Mutations in a minibinder against methionyl-tRNA formyltransferase

The target is methionyl-tRNA formyltransferase from Actinomycetota, possibly a single domain of it.

Target sequence: MSPADQPRRIAFLGSPALAVPVLEALVGHGYEVPLVVTRADKRRGRGGELSPSPVKAAAQRLGLAVTDQVDELLEVGADVGVVVAFGRIIKPHVLTQVPLVNLHFSLLPRWRGAAPVERAILAGDHRTGVCLMDVAQELDTGGVYRRAEVEIGPDETLEELRSRLVALGTALLVDALHEGLGPPEPQVGEPTYAAKVDPAELRLDWARSAVELSRVVRLGRAWTTAAGRRLIVWRSRLGDGALEGPPGTLAGTSVATGQGSLELLEVQPEGRGRQAAEAWRRGARVADGEQLGR

Starting binder sequence: MSLIEKFRRADEERKERLVRLAMAIQYMQDDDDSEAWRKVRAAAKKVVENPDDDAAMENLLEAVEKLPEDDREAIIEQIEEALR

Predicted structure:
């Protein structure tokens, strides 16, 4: 279904924190947001108290109607629905009655799916971007209304890149809504898929290359063990060359890997705050030569 | 006629549509990381890996039955559309 040329009433569909700036920008640019659709509240921590999604919390703060029932879109007379990181299959009867557009954080058809920014970093991509696309029945297959590219910095973290992509995508969306979307262009080329990042993928396997490990560190909350205790590695850089010893061998703040070495810059030992790796080494009971990840 | 029976009678085009739906399920962003959803995604992966294996699709349909009602209905509606 095609969106109106100059939409004014915009429904919003999204759940995670990364979607909140987009919702805020729609309101801030004077669009009427008659309904926000988000996930149901989830139990959080021990004790089982329900916690709203970040988008629900933002909608409540902004005084917007909010629901976890997608079918309510049919009752509010929206000109278009804007979808950002909304992880539910939308029923065909909704798709035929309300035009929906999705802000997707990749250069489609590359990285269709749940974790496009993460997978771009893990794959070592030099470029990524945002697409504003039509929502179709099949996953991330709709035509593209607008796209914008950025370069990925060699040391850029997921948090930094995601923030840039959200800002870029927000501007792209607002400009497109003002100008009118026009017809979408079909996606061209072979798709690739961005599966959700499994928590096990965040464990640093020192048998891998330093380059591969640095990409895992850039996602945030990569972890290993040191003398049987957990250690989060928040920042690293590629070392000057190989270190002696098997993968995982620690020398100062540098760690031997399967290929090259990785210098730890910022870490978080179990039960402690984030700290410079050098400060950790001065206080730790971990000797040079100890193997991390055991 | 049950969904399993409709699937068993489906031609290659309809079965291919169901494999594409299984791919969407496998890679969709999950806003609830429940055990039921993890099982559905795992079953969907098996369908994608084994598109001619009727048992894989039947296992997916069984896993879908354990989802919360509105998610279950949404997926069943997509399955019925694919088989139409």
């Amino acid at each position: 279904m095609s969106p109106a040329d100059q939409p004014r009433r915009i429904a919003f569909l999204g759940s995670p924190a990364l979607a909140v700036p987009v919702l805020e920008a729609l309101v801030g640019h004077g669009y009427e947001v008659p309904l926000v659709v988000t996930r149901a509240d989830k139990r959080r921590g021990r004790g089982g108290e329900l916690s709203p999604s970040p988008v629900k919390a933002a909608a409540q703060r902004l005084g917007l109607a909010v629901t976890d029932q997608v079918d309510e879109l049919l009752e509010v007379g929206a000109d278009v629905g804007v979808v950002v990181a909304f992880g539910r299959i939308i029923k065909p009867h909704v798709l035929t009655q309300v035009p929906l557009v999705n802000l997707h954080f990749s250069l489609l058809p590359r990285w269709r799916g749940a974790a496009p920014v993460e997978r771009a970093i893990l794959a070592g991509d030099h470029r990524t971007g945002v697409c504003l696309m039509d929502v179709a029945q099949e996953l991330d297959t709709g035509g593209v209304y607008r796209r914008a590219e950025v370069e990925i910095g060699p040391d850029e973290t997921l948090e930094e890149l995601r923030s840039r992509l959200v800002a870029l995508g927000t501007a792209l969306l607002v400009d497109a809504l003002h100008e009118g979307l026009g017809p979408p262009e079909p996606q061209v080329g072979e798709p690739t898929y961005a599966a959700k990042v499994d928590p096990a993928e965040l464990r640093l396997d020192w048998a891998r290359s330093a380059v591969e490990l640095s990409r895992v560190v850039r996602l945030g909350r990569a972890w290993t063990t040191a003398a049987g205790r957990r250690l989060i590695v928040w920042r690293s850089r590629l070392g000057d060359g190989a270190l002696e010893g098997p993968p995982g061998t620690l020398a100062g703040t540098s760690v031997a890997t399967g290929q090259g070495s990785l210098e730890l810059l910022e870490v978080q030992p179990e039960g402690r705050g984030r700290q410079a790796a050098e400060a950790w080494r001065r206080g730790a009971r971990v000797a040079d030569g100890e193997q991390l990840g055991r | 006629m049950s969904l399993i029976e409709k699937f068993r009678r489906a031609d290659e085009e309809r079965k291919e549509r169901l494999v594409r739906l299984a791919m969407a399920i496998q890679y969709m962003q999950d806003d609830d990381d429940s055990e039921a959803w993890r099982k559905v995604r795992a079953a969907a992966k098996k369908v994608v890996e084994n598109p001619d294996d009727d048992a894989a699709m039947e296992n997916l349909l069984e896993a879908v039955e354990k989802l919360p009602e509105d998610d279950r209905e949404a997926i069943i509606e997509q399955i019925e559309e694919a088989l139409r």

Every structure and every effect reported here comes from computational prediction rather than measurement.

1. The first trial makes the binder mutation Asp70→Asn in helix 5, where the aspartate only grazes the target's Gln69 and Arg88. Predicted binding is unchanged relative to the starting design, which remains the incumbent. The asparagine brushes target Ala40, while binder Gln29 loses contact with target Ala85 and binder Glu77 loses its hydrogen bond to target His93. The charge at position 70 appears to contribute little in this arrangement.

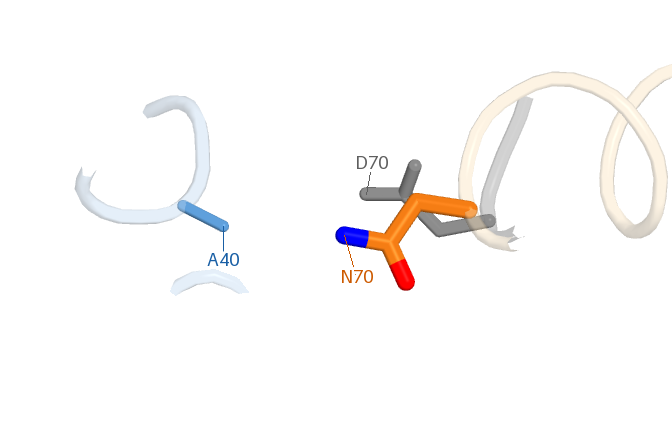
Asp70→Asn near target Ala40, with the old binder laid onto the new pose, the old side chain gray, the new one orange and target residues blue. Here and below, any dashes link polar atoms that lie close in one sampled model; the text counts only contacts that most of the models share.

2. Arg20→Val replaces a helix 2 arginine that lies against the target's Glu138 and forms a salt bridge with it. The model indicates impaired binding, and the mutation is discarded. The variant cannot be placed reliably on the target. Valine is short and uncharged, so losing the ion pair is a plausible cause.

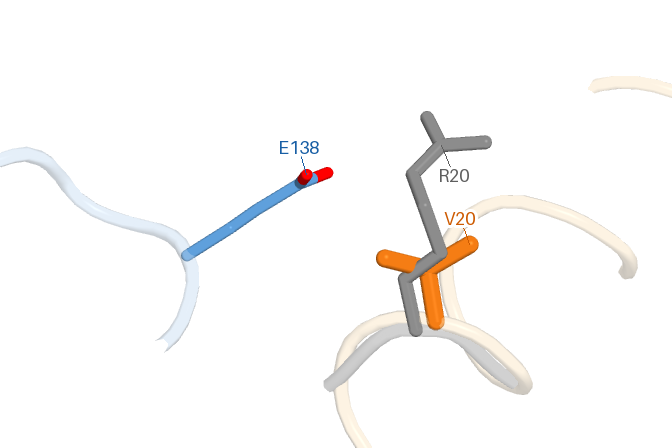
Arg20→Val beside target Glu138, with the variant laid onto the earlier pose.

3. Asp33→Asn neutralizes a binder loop residue that pairs with the target's Lys196. This variant is expected to bind about as well as the incumbent and is not kept. The pose shifts: Asn33 rests against target Lys196 and Pro199 and hydrogen-bonds to the backbone of Val197, while binder Leu21 and Ala24 reach target Ile89. These contacts may compensate for the salt bridge.

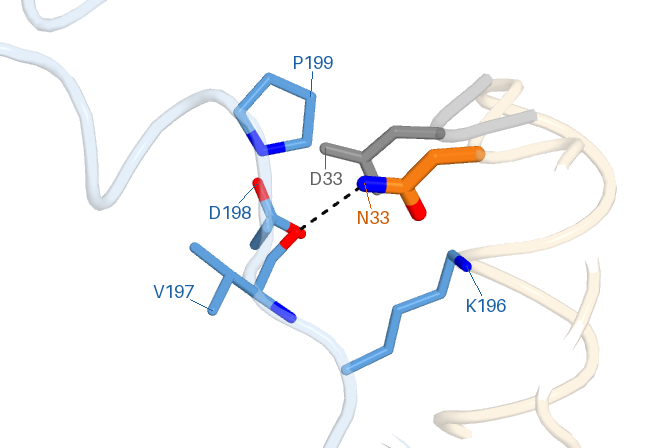
Asp33→Asn among target residues Lys196 to Pro199, with the old binder laid onto the new pose.

4. Asp31→Ser alters the same loop, where the aspartate contacts the target's Arg39 and hydrogen-bonds through its own backbone to target Lys42. Predicted binding is weakened relative to the incumbent, and no dependable pose emerges. Serine retains the backbone groups, which suggests that the side chain matters, perhaps because its negative charge suits these basic neighbors.

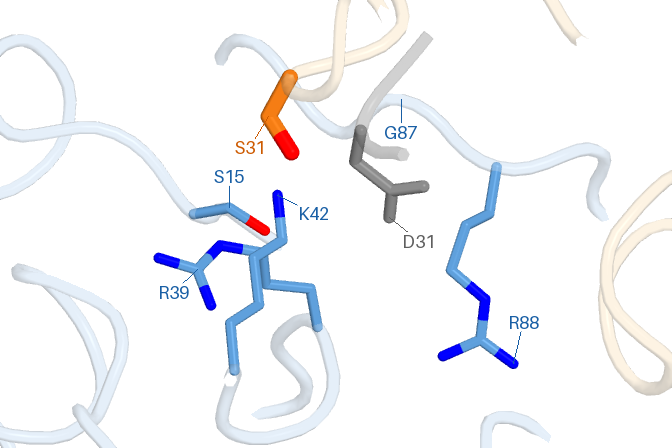
Asp31→Ser with target Ser15, Arg39, Lys42, Gly87 and Arg88.

5. Asp31→Gln places a longer amide at this site beside target Arg39 and Lys42. The computed result is impaired binding, again with an uncertain placement. Since neither a small nor a longer neutral polar residue substitutes, the position probably depends on aspartate's charge or its influence on loop shape. Asp31 stays.

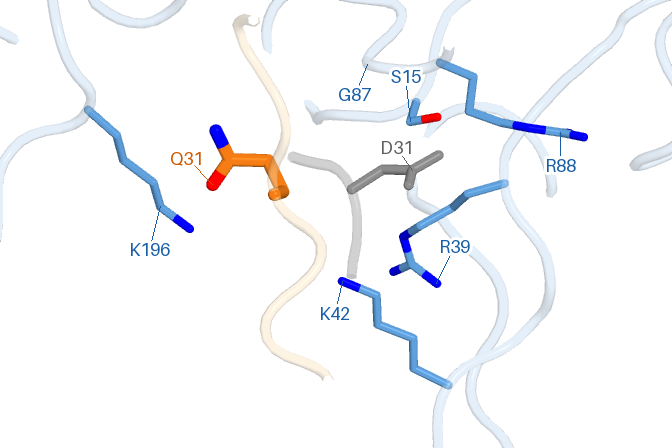
Asp31→Gln laid onto the earlier pose, near target residues including Arg39, Lys42 and Lys196.

6. This trial combines Tyr27→Met, Asp70→Asn, Glu77→Trp and Gln78→Tyr. In helix 2, Tyr27 lies against target Leu139, Tyr193 and Ala195 and shares a backbone hydrogen bond with Ala114. In helix 5, Asp70 is peripheral, Glu77 contacts target Lys91, Pro92 and His93, and Gln78 contacts target Ile89 and Pro92 while hydrogen-bonding to Gln137 and the Ile90 backbone. The variant is predicted to bind about equally well and is set aside. Met27 and Tyr78 preserve the bonds to the target backbone, Trp77 touches only Pro92, and Asn70 remains marginal. Those preserved bonds may explain the tolerance, although opposing effects could also cancel.

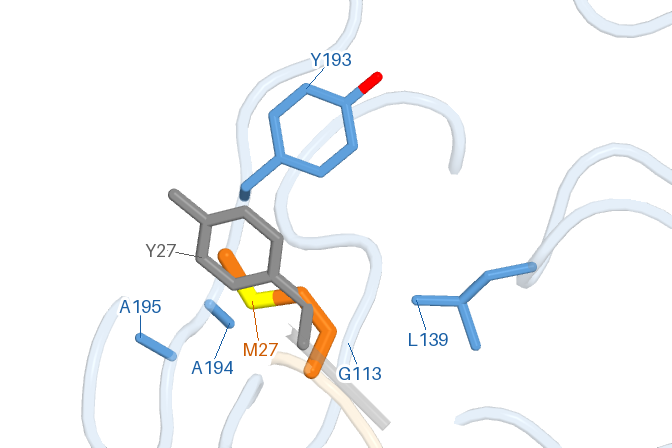
Tyr27→Met with target Gly113, Leu139, Tyr193, Ala194 and Ala195.

7. Asp33→Leu puts a hydrophobic residue in place of the partner of target Lys196. Modelled binding is weaker than the incumbent's, with no trustworthy pose, and the mutation is dropped. Charge loss alone is an unlikely explanation, because asparagine is tolerated. The loop more probably needs a compact polar side chain here.

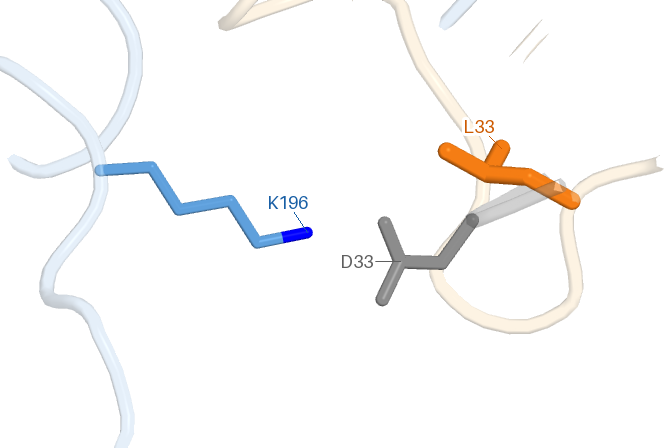
Asp33→Leu beside target Lys196.

8. Ala24→Ile enlarges a helix 2 residue that scarcely reaches the target's Leu139. The model indicates unaltered binding, so the incumbent stands. In a shifted pose, Ile24 meets target Ile89 and binder Asp32 pairs with target Arg44, but the bonds from binder Asp33 to target Lys196 and from binder Glu77 to target His93 disappear. Gains and losses apparently balance.

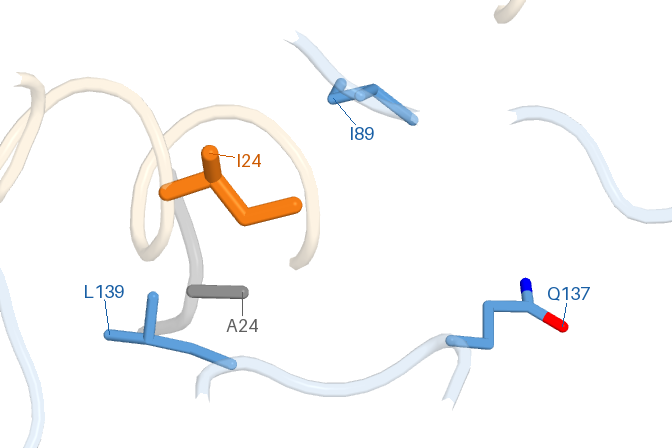
Ala24→Ile with target Ile89, Gln137 and Leu139.

9. Met28→Phe, Gln29→Arg, Asp33→Pro and Asp70→Asn are introduced together. Met28, in helix 2, rests on target Arg88 and Ile89, and the adjoining loop residue Gln29 on target Ala85 and Ala114. Asp33 pairs with target Lys196, and Asp70 makes only glancing contacts. This variant is expected to bind less well and is rejected. It has no reliable pose to interpret. Asp70→Asn is neutral alone, so suspicion falls on the other three mutations, whose effects cannot be separated.

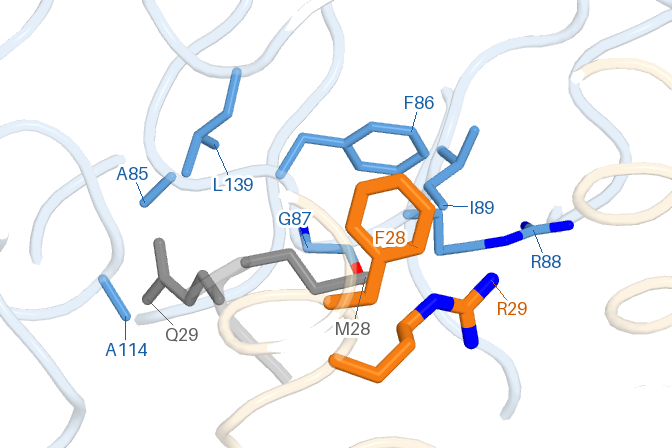
Met28→Phe and Gln29→Arg laid onto the earlier pose, near target residues including Ala85, Arg88, Ile89 and Ala114.

10. Met28→Gly removes the side chain that rests on target Arg88 and Ile89. Predicted binding is improved, and the variant becomes the incumbent. Gly28 merely skims target Ala114 and Leu139, and binder Asp33 loses its salt bridge to target Lys196, so the contacts do not explain the gain. Glycine may relieve crowding or let the helix turn more easily into the loop.

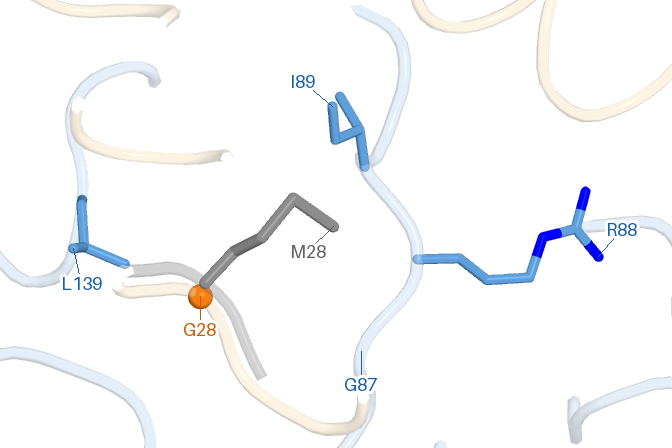
Met28→Gly with target Gly87, Arg88, Ile89 and Leu139.

11. Gln78→His changes the helix 5 residue that contacts target Ile89 and Pro92 and hydrogen-bonds to the Ile90 backbone. The model indicates greatly improved binding, and the mutation joins Gly28 in the incumbent. His78 keeps the hydrogen bond and lies against target Pro92 and Gln137. Binder Ala74 gains contact with target Ile89, Asp30 with target Lys196, and Glu77 bonds to the target's His93 backbone. The compact, rigid ring may hold the Ile90 bond while seating the helix more closely.

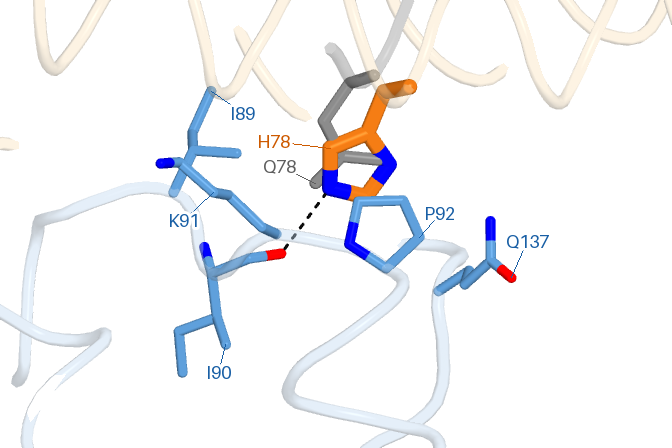
Gln78→His with target Ile89, Ile90, Lys91, Pro92 and Gln137.

12. Gln29→Met replaces a loop residue that now lies along target Ala85, Phe86, Gly87 and Ala114. The variant is predicted to bind less well and is not retained. Met29 makes only faint contact with target Gly87, Arg88 and Ala114. Binder Asp30 also loses its salt bridge to target Lys196, and Asp31 its bond to the target's Gly87 backbone, suggesting that methionine unsettles the surrounding loop.

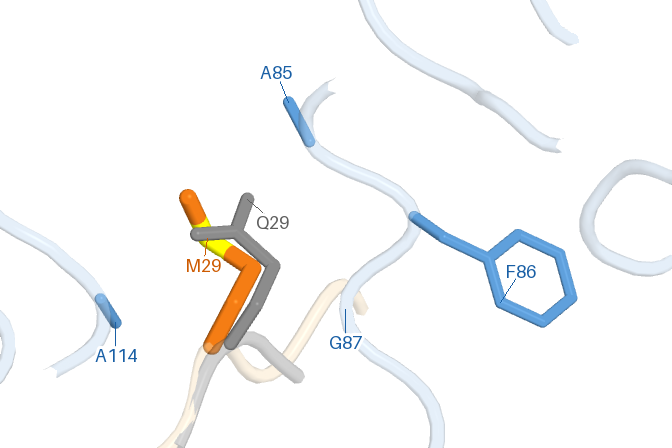
Gln29→Met with target Ala85, Phe86, Gly87 and Ala114.

13. Glu81→Val alters a helix 5 residue in slight contact with the target's Gln137. Computed binding is unchanged relative to the incumbent, which is retained. Val81 settles against target Pro92 and binder Asp30 gains a backbone bond with target Gly87, but binder Gln29 leaves target Ala85 and Phe86. A little more hydrophobic contact at this edge seems to offer no net benefit.

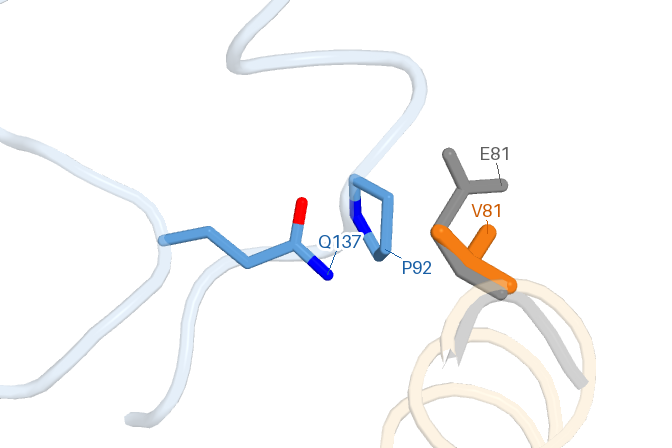
Glu81→Val with target Pro92 and Gln137.

14. Ala24→Val adds a small branched side chain where alanine barely reaches target Leu139. The model indicates essentially unaltered binding, and the mutation is not kept. Val24 contacts target Glu138 and Leu139, and binder Glu81 engages target Pro92 and Gln137, while binder Ala74 loses target Ile89. As with isoleucine, the site appears to accept extra bulk without rewarding it.

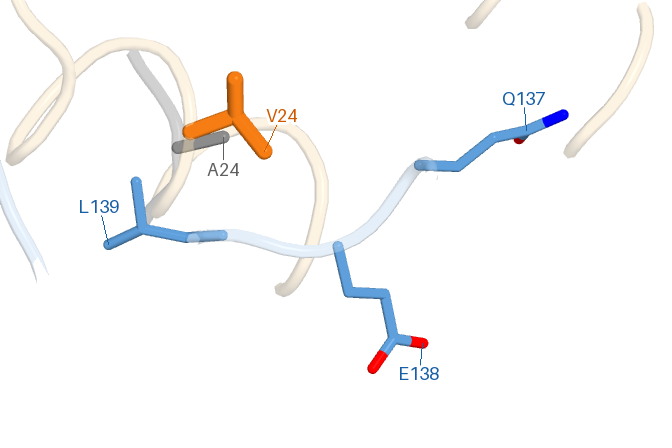
Ala24→Val with target Gln137, Glu138 and Leu139.

15. Ala24→Leu, Ile25→Val, Tyr27→Phe and Gln29→Pro together remodel helix 2 and its loop. Ala24 grazes target Leu139, and Ile25 has no consistent partner. Tyr27 bonds to the target's Ala114 backbone and rests on Leu139, Tyr193 and Ala195, while Gln29 lies along target Ala85 to Gly87 and Ala114. The variant is expected to bind better and becomes the incumbent. Leu24 spans target Ile89 and Leu139, Pro29 contacts Ile89, and Val25 just reaches it. Phe27 keeps the tyrosine's contacts, so the hydroxyl seems dispensable, and binder Asp70 gains a salt bridge with target Arg88. Fuller hydrophobic cover of Ile89 and a stiffer loop may both contribute, but no single mutation can be credited.

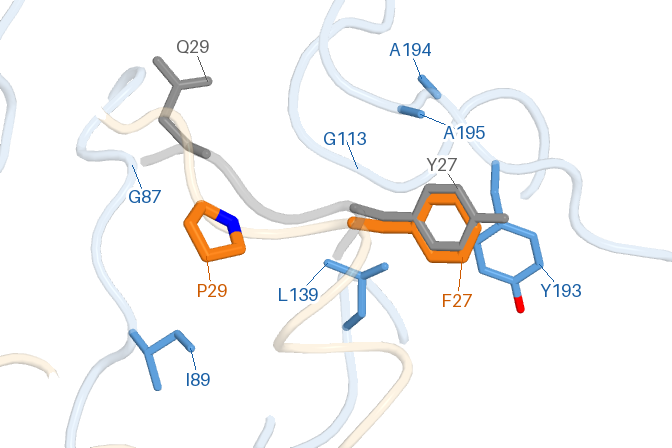
Tyr27→Phe and Gln29→Pro with target residues including Ile89, Leu139, Tyr193 and Ala195.

16. Glu77→Lys reverses the charge of a helix 5 residue that contacts target Lys91, Pro92 and His93 and hydrogen-bonds to both the side chain and backbone of His93. Predicted binding is greatly weakened, and the mutation is rejected. Lys77 touches only Pro92. The lost bonds probably matter, but tryptophan also loses the His93 interaction in the neutral combination of trial 6, so a positive charge near target Lys91 may be the additional liability.

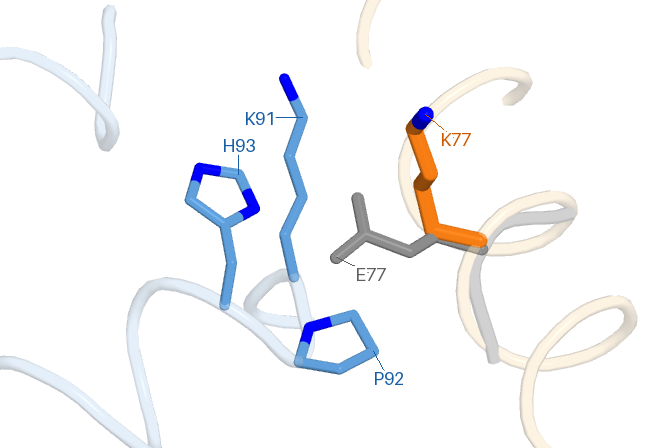
Glu77→Lys with target Lys91, Pro92 and His93.

The best design overall is that of trial 15, carrying Ala24→Leu, Ile25→Val, Tyr27→Phe, Met28→Gly, Gln29→Pro and Gln78→His. It has a confidently modelled interface and is predicted to bind far better than the starting design.

Final binder sequence: MSLIEKFRRADEERKERLVRLAMLVQFGPDDDDSEAWRKVRAAAKKVVENPDDDAAMENLLEAVEKLPEDDREAIIEHIEEALR

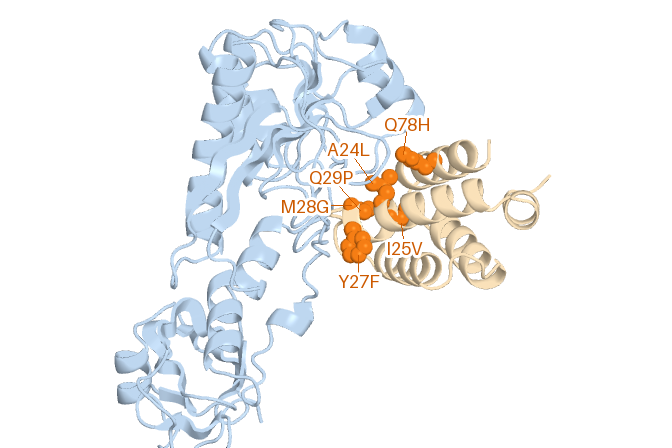
The final complex, with the target pale blue, the binder pale orange and side chains that differ from the start as orange spheres.

Against this target, the predictions favor a hydrophobic center bordered by complementary charges. Binder Leu24, Pro29, Ala74 and Ile75 gather around target Ile89, while Phe27 covers target Leu139, Tyr193 and Ala195 and bonds to the Ala114 backbone. Glycine is preferred to methionine at binder position 28. The clearest single gain comes from histidine at position 78, which hydrogen-bonds to the target's Ile90 backbone and rests against Pro92.

Around this center, the predictions favor binder Arg20 opposite target Glu138, Glu77 beside target Lys91 and His93, and aspartate at position 31. Binder Asp30, Asp70, Asp71 and Glu73 supply further acidic partners for target Lys196, Arg88 and Lys91, although the charge at position 70 is dispensable in the starting design. The predictions argue against valine at binder position 20, methionine at 29, serine or glutamine at 31, leucine at 33 and especially lysine at 77. Adding hydrophobic contact at position 24 or 81 alone brings no predicted advantage in the variants tried.